# Reading a nanobody interface on LYR motif-containing protein 2

The surface this nanobody covers is helical, with an exposed tryptophan and a cluster of hydrophobic side chains among charged and polar neighbours. It belongs to LYR motif-containing protein 2 from Neoptera, and the sequence shown may be one domain of that protein.

Target: MSSKIPKNAMSLKQFMVHQEVLKLYRNFFRSLREVESPSDRQQLQKWVQADFRKYKHETDEVTIRNLIVNGERALKELRQSLALSRS

Starting nanobody (VHH): EVQLLESGGGEVQPGGSLRLSCAASGFTFSRYAMSWYRQAPGKQREWVSTISFIGSTYYAESVKGRFTISRDNAKNTLYLQMSSLRAEDTAVYYCAKITFPDDPRSVSGADYWGQGTLVTVKP

The two are predicted to dock like this:
């Protein structure tokens, strides 16, 4: 039983889309290191984790791609706000 | 100083619609999850909906399919589109900035909230 693939295993296309989600997750964490306030940083980290956990089991490609689009926009906005807070 | 100002409340007939707005200032709006809460007379404040800073939405079971939360980060504004309104939706609705989210669906995470806007659904 050790090598049996579950019935609902991801297709190659689904796998590649999920790799994009993981890359987005890592990029959020990298940017969050620049947030000065520890409580703000923890809050943002918890929300990134909660959002990605919510969609961890999602298999609908359109839904996942919408999440990626929204996440990329949110990451861009975060990075812009971090750049503005520098002197 | 954090300021949250709700608007858009009023009286509606059952089955009607309203759109609530919350103007936010005093913080970097795009970095925070935002929520709506409501409190009916004589009852505890209850969570209605949350939108994360990424844009993921969460709803209480009692409002799923009828309410839609959204945000416009360029205008620092949070919205709640309410439809198919029922008498039990009658309450003061509060906009809240979420600071301590142990659970994005709980009432315990709100740090700042506004004065509220009254929604009355006539019997």
């Amino acid at each position: 039983m050790s090598s049996k693939i579950p019935k609902n295993a991801m297709s190659l296309k689904q796998f590649m889309v999920h790799q994009e989600v993981l890359k987005l997750y890592r990029n959020f964490f990298r940017s969050l290191r620049e947030v000065e306030s520890p409580s703000d940083r923890q809050q943002l980290q918890k929300w990134v984790q909660a959002d990605f956990r919510k969609y961890k089991h999602e298999t609908d490609e359109v839904t996942i791609r919408n999440l990626i689009v929204n996440g990329e926009r949110a990451l861009k906005e975060l990075r812009q706000s971090l750049a503005l807070s520098r002197s | 100083e954090v300021q949250l100002l709700e608007s858009g409340g009023g009286e509606v007939q059952p089955g009607g619609s309203l759109r609530l707005s919350c103007a936010a200032s005093g913080f970097t709006f795009s970095r925070y999850a935002m929520s709506w809460y409501r409190q009916a007379p004589g009852k505890q404040r209850e969570w209605v909906s949350t939108i994360s800073f990424i844009g993921s939405t969460y709803y209480a079971e009692s409002v799923k399919g009828r309410f839609t939360i959204s945000r416009d980060n360029a205008k620092n504004t949070l919205y709640l589109q309410m439809s198919s309104l029922r008498a039990e939706d009658t309450a003061v609705y509060y906009c809240a900035k979420i600071t301590f989210p142990d659970d994005p669906r709980s009432v315990s995470g709100a740090d700042y909230w506004g004065q509220g806007t009254l929604v009355t659904v006539k019997p």

Residues are numbered sequentially along each chain, without an antibody numbering scheme. Every structure and outcome here is computed, and none has been tested by experiment. Each variant makes its changes to the best design so far and is compared with it.

## 1. p.Arg31Tyr

Binder Arg31, in CDR1, hydrogen-bonds to target Ser81, including its backbone. What happens with tyrosine here?

Prediction: The modelled interaction gets much weaker. No reliable binding pose emerges, so loss of arginine's hydrogen bonds is only a possible cause.

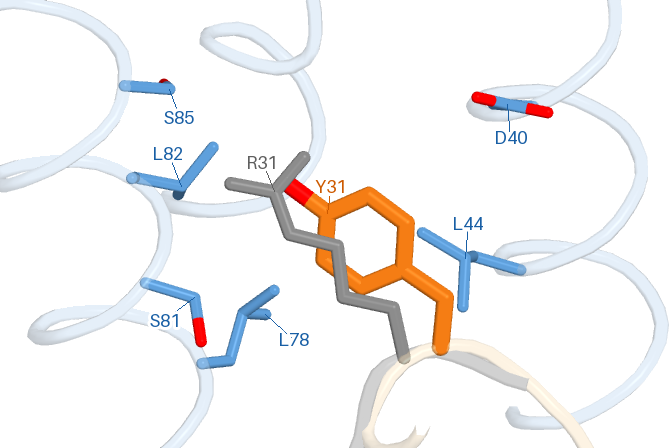
The p.Arg31Tyr change, with the old side chain gray, the new one orange, and target residues including Leu78, Ser81 and Leu82 blue. Here and below, any dashes link polar atoms that lie close in one sampled model; a bond that most other predictions lack is treated as absent in the text.

## 2. p.Arg31Asp + p.Ser56Met

Arg31 bonds to target Ser81, while CDR2's Ser56 touches and hydrogen-bonds to target Asp51. How do an acid and a methionine fare in their places?

Prediction: A large predicted loss, with no dependable placement of the nanobody. Either the charge reversal or the missing serine hydroxyl could be responsible.

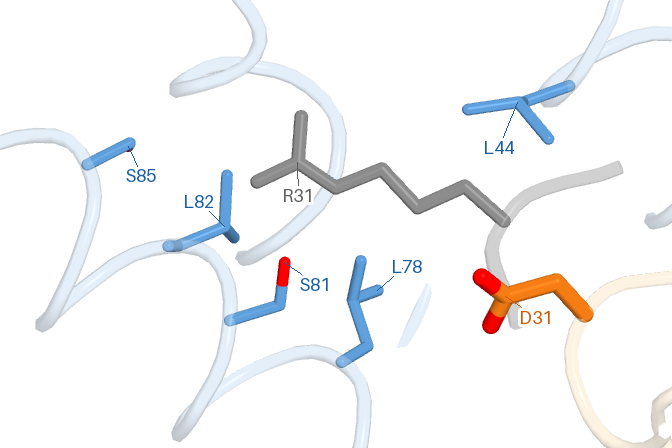
The p.Arg31Asp change near target Leu78, Ser81 and Ser85.

## 3. p.Ala33Met

Ala33 in CDR1 rests against target Trp47. What does a longer hydrophobic side chain do here?

Prediction: It is expected to reduce affinity sharply. The complex cannot be modelled with confidence; plausibly, the space beside the tryptophan fits little more than a methyl group.

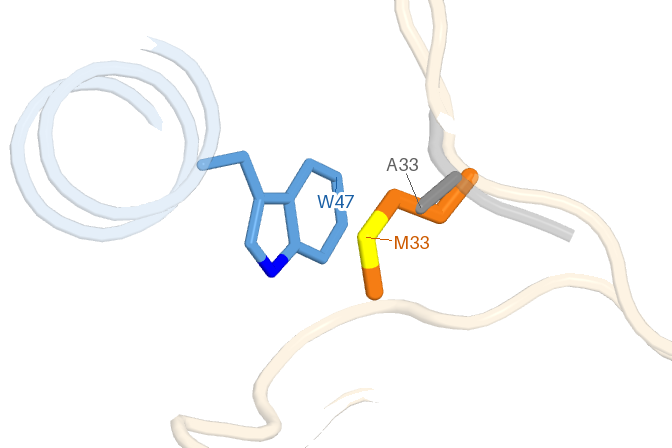
The p.Ala33Met change beside target Trp47.

## 4. p.Ala33Leu + p.Thr50Leu

Binder Ala33 and CDR2's Thr50 both lie against target Trp47. What if both become leucine?

Prediction: The modelled interaction becomes far weaker, and the pose is uncertain. Crowding around the ring is a reasonable guess, though the two effects cannot be separated.

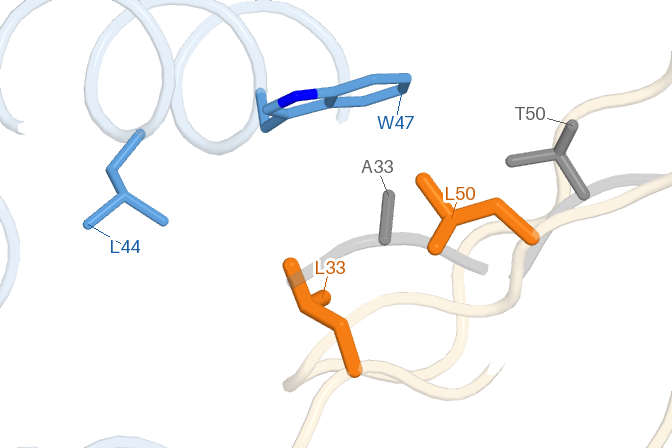
The p.Ala33Leu + p.Thr50Leu changes with target Leu44 and Trp47.

## 5. p.Arg31Leu + p.Ile98Tyr

Arg31 bonds to target Ser81, whereas Ile98 in CDR3 only grazes target Gln43 and Trp47. How do leucine and tyrosine compare?

Prediction: A predicted loss, so the starting design stays in place. Leu31 meets target Glu77 and Leu78, and Tyr98 meets target Trp47. Binder Ser30 replaces framework Asn73 as the hydrogen-bond partner of Glu77. The new packing may not repay the lost bonds to Ser81.

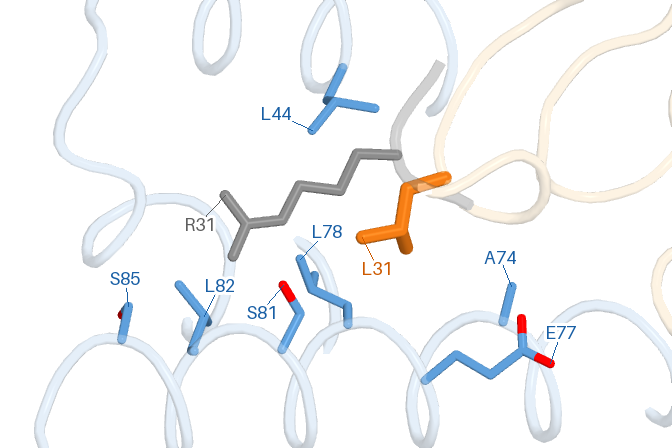
The p.Arg31Leu change near target Glu77, Leu78 and Ser81.

## 6. p.Tyr32Ala

Tyr32 in CDR1 hydrogen-bonds to target Asp40 and leans on target Gln43. What follows from trimming it to alanine?

Prediction: The modelled interaction gets stronger, and the change is carried forward. Ala32 makes no lasting contact, but binder Arg31, Ile98 and Phe100 now reach target Leu44, Trp47 and Lys46, respectively. Removing the ring may let the surrounding loops settle closer, so a residue with contacts of its own can still be in the way.

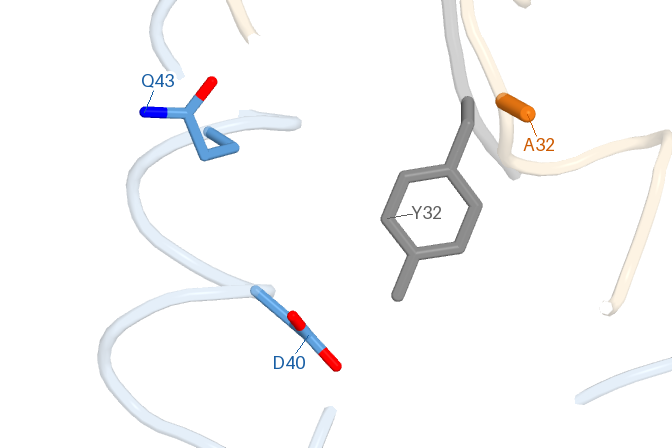
The p.Tyr32Ala change with target Asp40 and Gln43.

## 7. p.Pro104Phe

Pro104 in CDR3 touches target Trp47 in the starting design but has no stable contact in the best design so far. What does phenylalanine do in its place?

Prediction: It is expected to enhance affinity, and it is kept. Phe104 lies against Trp47, probably because a broad aromatic ring suits the indole surface. Binder Pro101 gains contact with target Gln43, and binder Asp102 recovers its salt bridge to target Lys46, which binder Phe100 leaves.

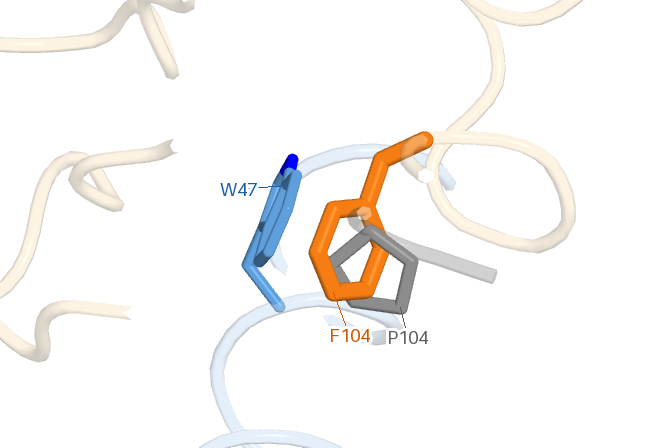
The p.Pro104Phe change beside target Trp47.

## 8. p.Ser52Phe + p.Thr57Tyr

In CDR2, Ser52 touches target Trp47 and hydrogen-bonds to target Asp51, while the Thr57 backbone bonds to target Lys54. How does this loop take two aromatic rings?

Prediction: The predicted loss is large. Phe52 touches both of serine's partners but cannot hydrogen-bond to Asp51, and Tyr57 merely brushes target Asn66, Leu67 and Asn70. Binder Thr50 and Ile54 also lose packing, suggesting that the added bulk displaces the loop.

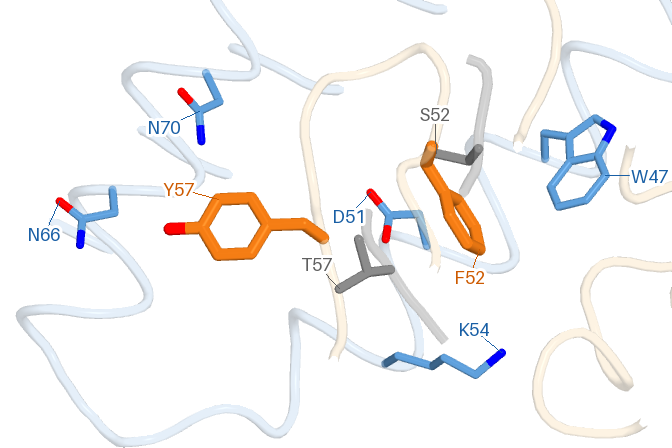
The p.Ser52Phe + p.Thr57Tyr changes with target Trp47, Asp51, Lys54, Asn66 and Asn70.

## 9. p.Arg31Tyr + p.Phe53Thr

Arg31 now contacts target Leu44 and Leu78 and bonds to target Ser81 and Ser85. Phe53 in CDR2 nestles among target Phe28, Leu44, Trp47 and Val48. What if position 31 gains a ring and position 53 gives one up?

Prediction: The pair is expected to reduce affinity greatly. Tyr31 contacts target Val35, Asp40, Leu44 and Leu78 without arginine's hydrogen bonds, and Thr53 retains only Leu44. An underfilled hydrophobic patch probably contributes, although p.Arg31Tyr alone already carries a large predicted cost in the starting design.

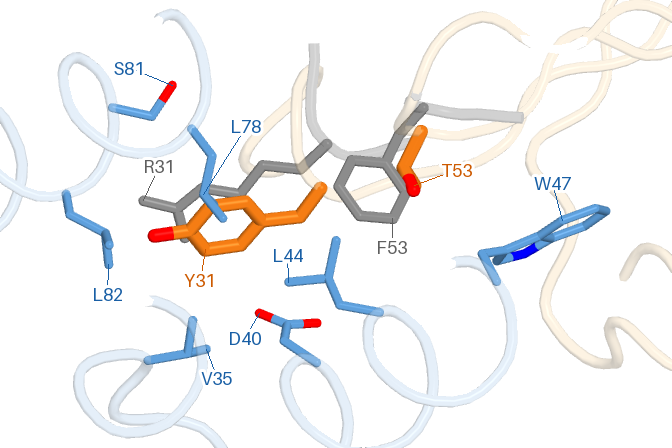
The p.Arg31Tyr + p.Phe53Thr changes with target Val35, Asp40, Leu44, Trp47 and Leu78.

## 10. p.Ser56Asn + p.Tyr58Gln

Both of these CDR2 residues hydrogen-bond to target Asp51, and Tyr58 also lies against target Trp47 and Lys54. What do two amides do here?

Prediction: The modelled interaction is about the same, and neither change is kept. Asn56 preserves the bond to Asp51, while Gln58 has no lasting contact and binder Asp102 loses its salt bridge. New contacts may compensate, including a backbone hydrogen bond from binder Thr99 to Trp47.

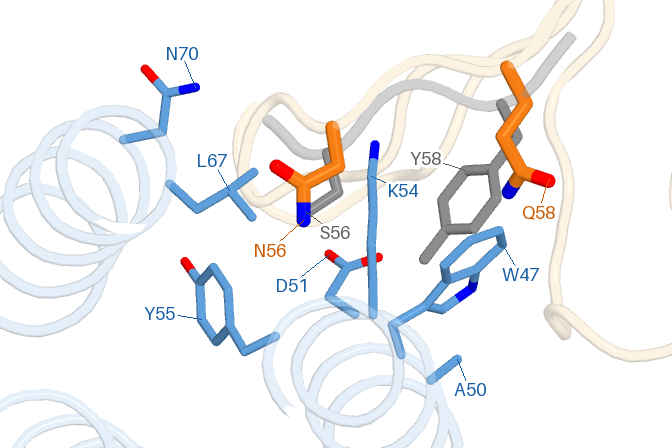
The p.Ser56Asn + p.Tyr58Gln changes near target Trp47, Asp51 and Lys54.

## 11. p.Ser52Asn + p.Pro101Ala

Ser52 touches target Trp47 and bonds to target Asp51; Pro101 in CDR3 rests on target Gln43, Lys46 and Trp47. How do asparagine and alanine fare?

Prediction: A predicted gain, and both changes are carried forward. Asn52 keeps both of serine's interactions. Ala101 still touches Lys46 and Trp47 and adds a backbone hydrogen bond to Gln43, perhaps through the amide hydrogen that proline lacks. Binder Ser56 and Ile98 lose some packing. Neither change can be credited alone.

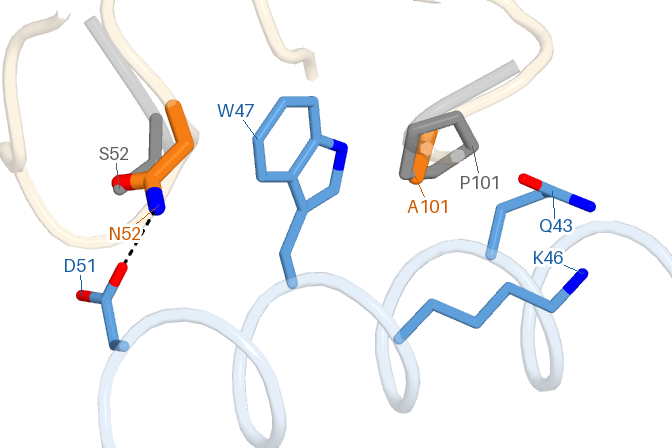
The p.Ser52Asn + p.Pro101Ala changes with target Gln43, Lys46, Trp47 and Asp51.

## 12. p.Asp103Leu

Asp103 in CDR3 has no persistent contact with the target. What happens when it becomes leucine?

Prediction: The modelled interaction gets much weaker, with no trustworthy pose. Contacts do not explain this; the aspartate may support the loop's shape.

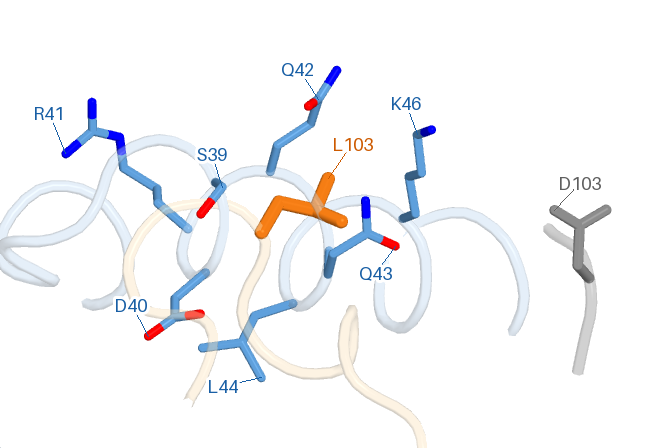
The p.Asp103Leu variant laid onto the earlier design's pose, near target Asp40, Gln43 and Lys46.

## 13. p.Phe100Arg

Phe100 in CDR3 only skims target Gln43. What does a positively charged side chain do here?

Prediction: Expected affinity is essentially unchanged, and Phe100 stays. Arg100 skims Gln43 just as lightly, which suggests that this side chain contributes little to the interface.

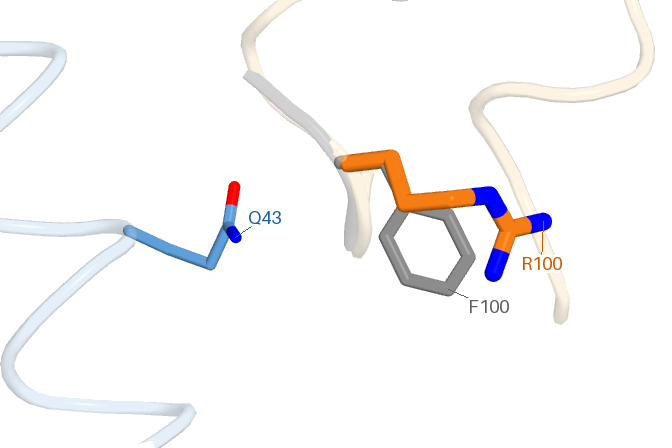
The p.Phe100Arg change beside target Gln43.

## 14. p.Arg31Leu + p.Phe104Pro

Arg31 lies along target Leu78, Ser81 and Leu82 and bonds to Ser81, while Phe104 meets target Trp47. What comes of pairing leucine with a return to proline?

Prediction: The variant is expected to reduce affinity. Leu31 keeps only Leu78, and Pro104 still touches Trp47, but binder Ala101 loses its bond to target Gln43. Both the missing hydrogen bonds and the smaller ring may matter.

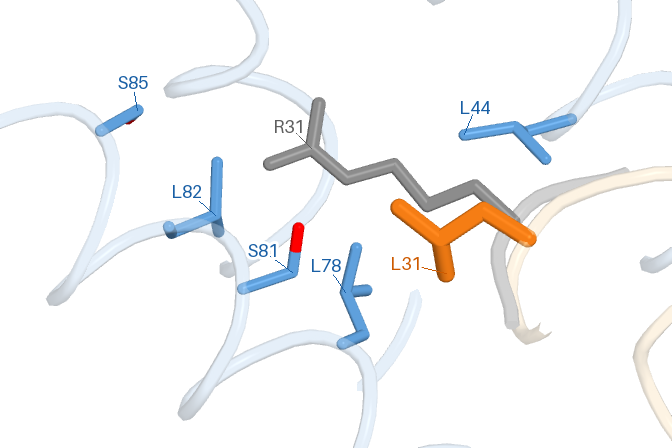
The p.Arg31Leu change with target Leu78, Ser81 and Leu82.

## 15. p.Ala33Phe + p.Ile54Asn

Ala33 touches target Trp47, and Ile54 in CDR2 sits among target Phe28, Val48, Asp51 and Ala74. What if the first becomes aromatic and the second polar?

Prediction: A large predicted loss follows, and the pose is unresolved. Phenylalanine may crowd the tryptophan, while asparagine would bring an amide into mostly hydrophobic surroundings.

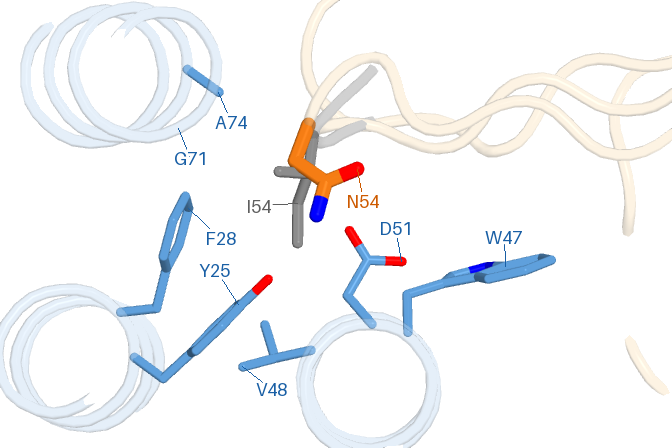
The p.Ile54Asn change, with the variant laid onto the earlier design's pose, near target Phe28, Val48, Asp51 and Ala74.

## 16. p.Ala33Val + p.Phe104Tyr

Binder Ala33 and Phe104 both contact target Trp47. How does the interface respond to two modest enlargements?

Prediction: The modelled interaction gets weaker. Both new residues still touch Trp47, but binder Arg31 loses its bond to the backbone of target Ser81, and binder Asp102 loses packing against target Lys46. Extra bulk at the centre may shift contacts farther out.

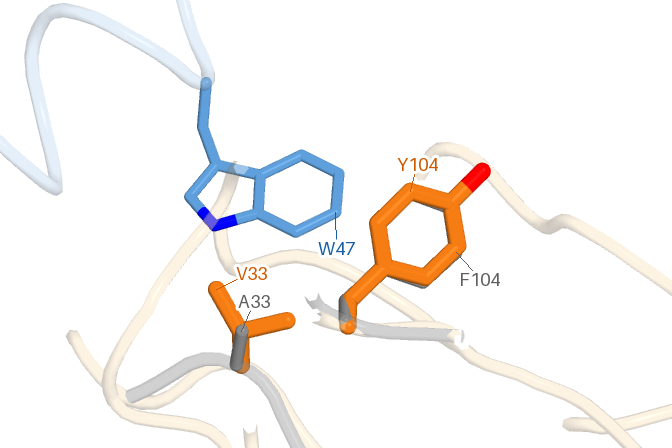
The p.Ala33Val + p.Phe104Tyr changes around target Trp47.

## 17. p.Asn52Met

Binder Asn52 touches target Trp47 and hydrogen-bonds to target Asp51. How does methionine compare?

Prediction: It is expected to reduce affinity steeply, and no convincing pose is found. Like phenylalanine, methionine is bulkier and offers Asp51 no hydrogen-bond donor, so this position probably needs a compact polar residue.

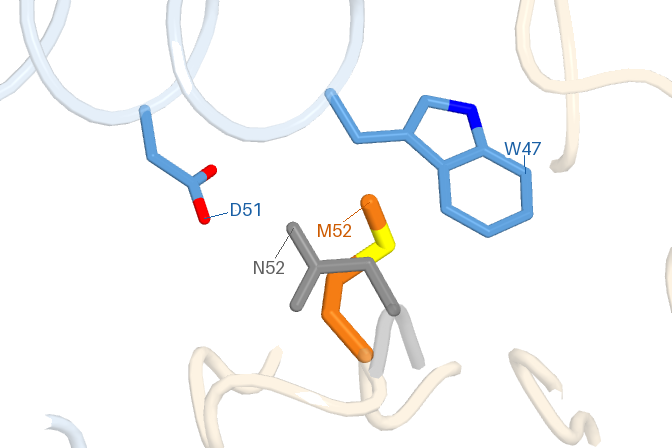
The p.Asn52Met change with target Trp47 and Asp51.

## What the target wants from a binder

The best design overall is variant 11, which carries p.Tyr32Ala + p.Ser52Asn + p.Pro101Ala + p.Pro104Phe. It shows a large predicted gain over the start, and its interface is modelled with confidence.

Final nanobody: EVQLLESGGGEVQPGGSLRLSCAASGFTFSRAAMSWYRQAPGKQREWVSTINFIGSTYYAESVKGRFTISRDNAKNTLYLQMSSLRAEDTAVYYCAKITFADDFRSVSGADYWGQGTLVTVKP

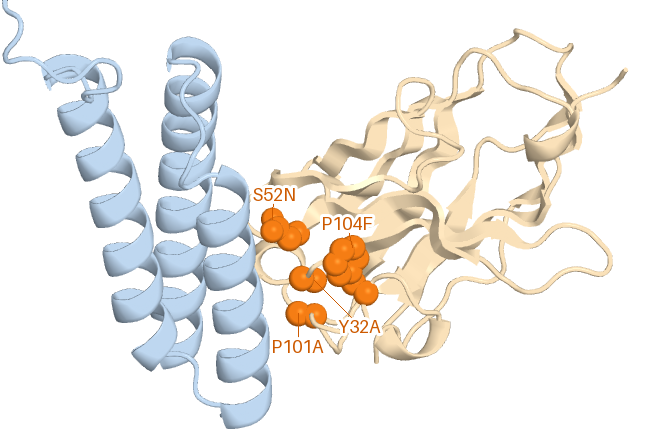
The whole final complex, with the target pale blue, the binder pale orange, and side chains that differ from the start as orange spheres.

The predictions favor a close fit around target Trp47, made by binder Ala33, Thr50, Asn52, Phe53, Tyr58, Ala101 and Phe104. An aromatic ring suits position 104, whereas every variant that enlarges Ala33 shows a predicted loss. Binder Phe53 and Ile54 cover the hydrophobic patch around target Phe28 and Val48 and appear best left hydrophobic, though neither is changed alone.

Around this core, the predictions favor compact hydrogen-bond donors at binder positions 52 and 56 for target Asp51, and arginine at 31 for target Ser81. Alanine is preferred over tyrosine at 32. In CDR3, the Ala101 backbone bonds to target Gln43, and Asp102 pairs with target Lys46.

They argue against adding bulk at binder position 33, putting large nonpolar residues at 52, replacing Arg31, and changing Asp103 to leucine, even though that aspartate makes no lasting contact with the target.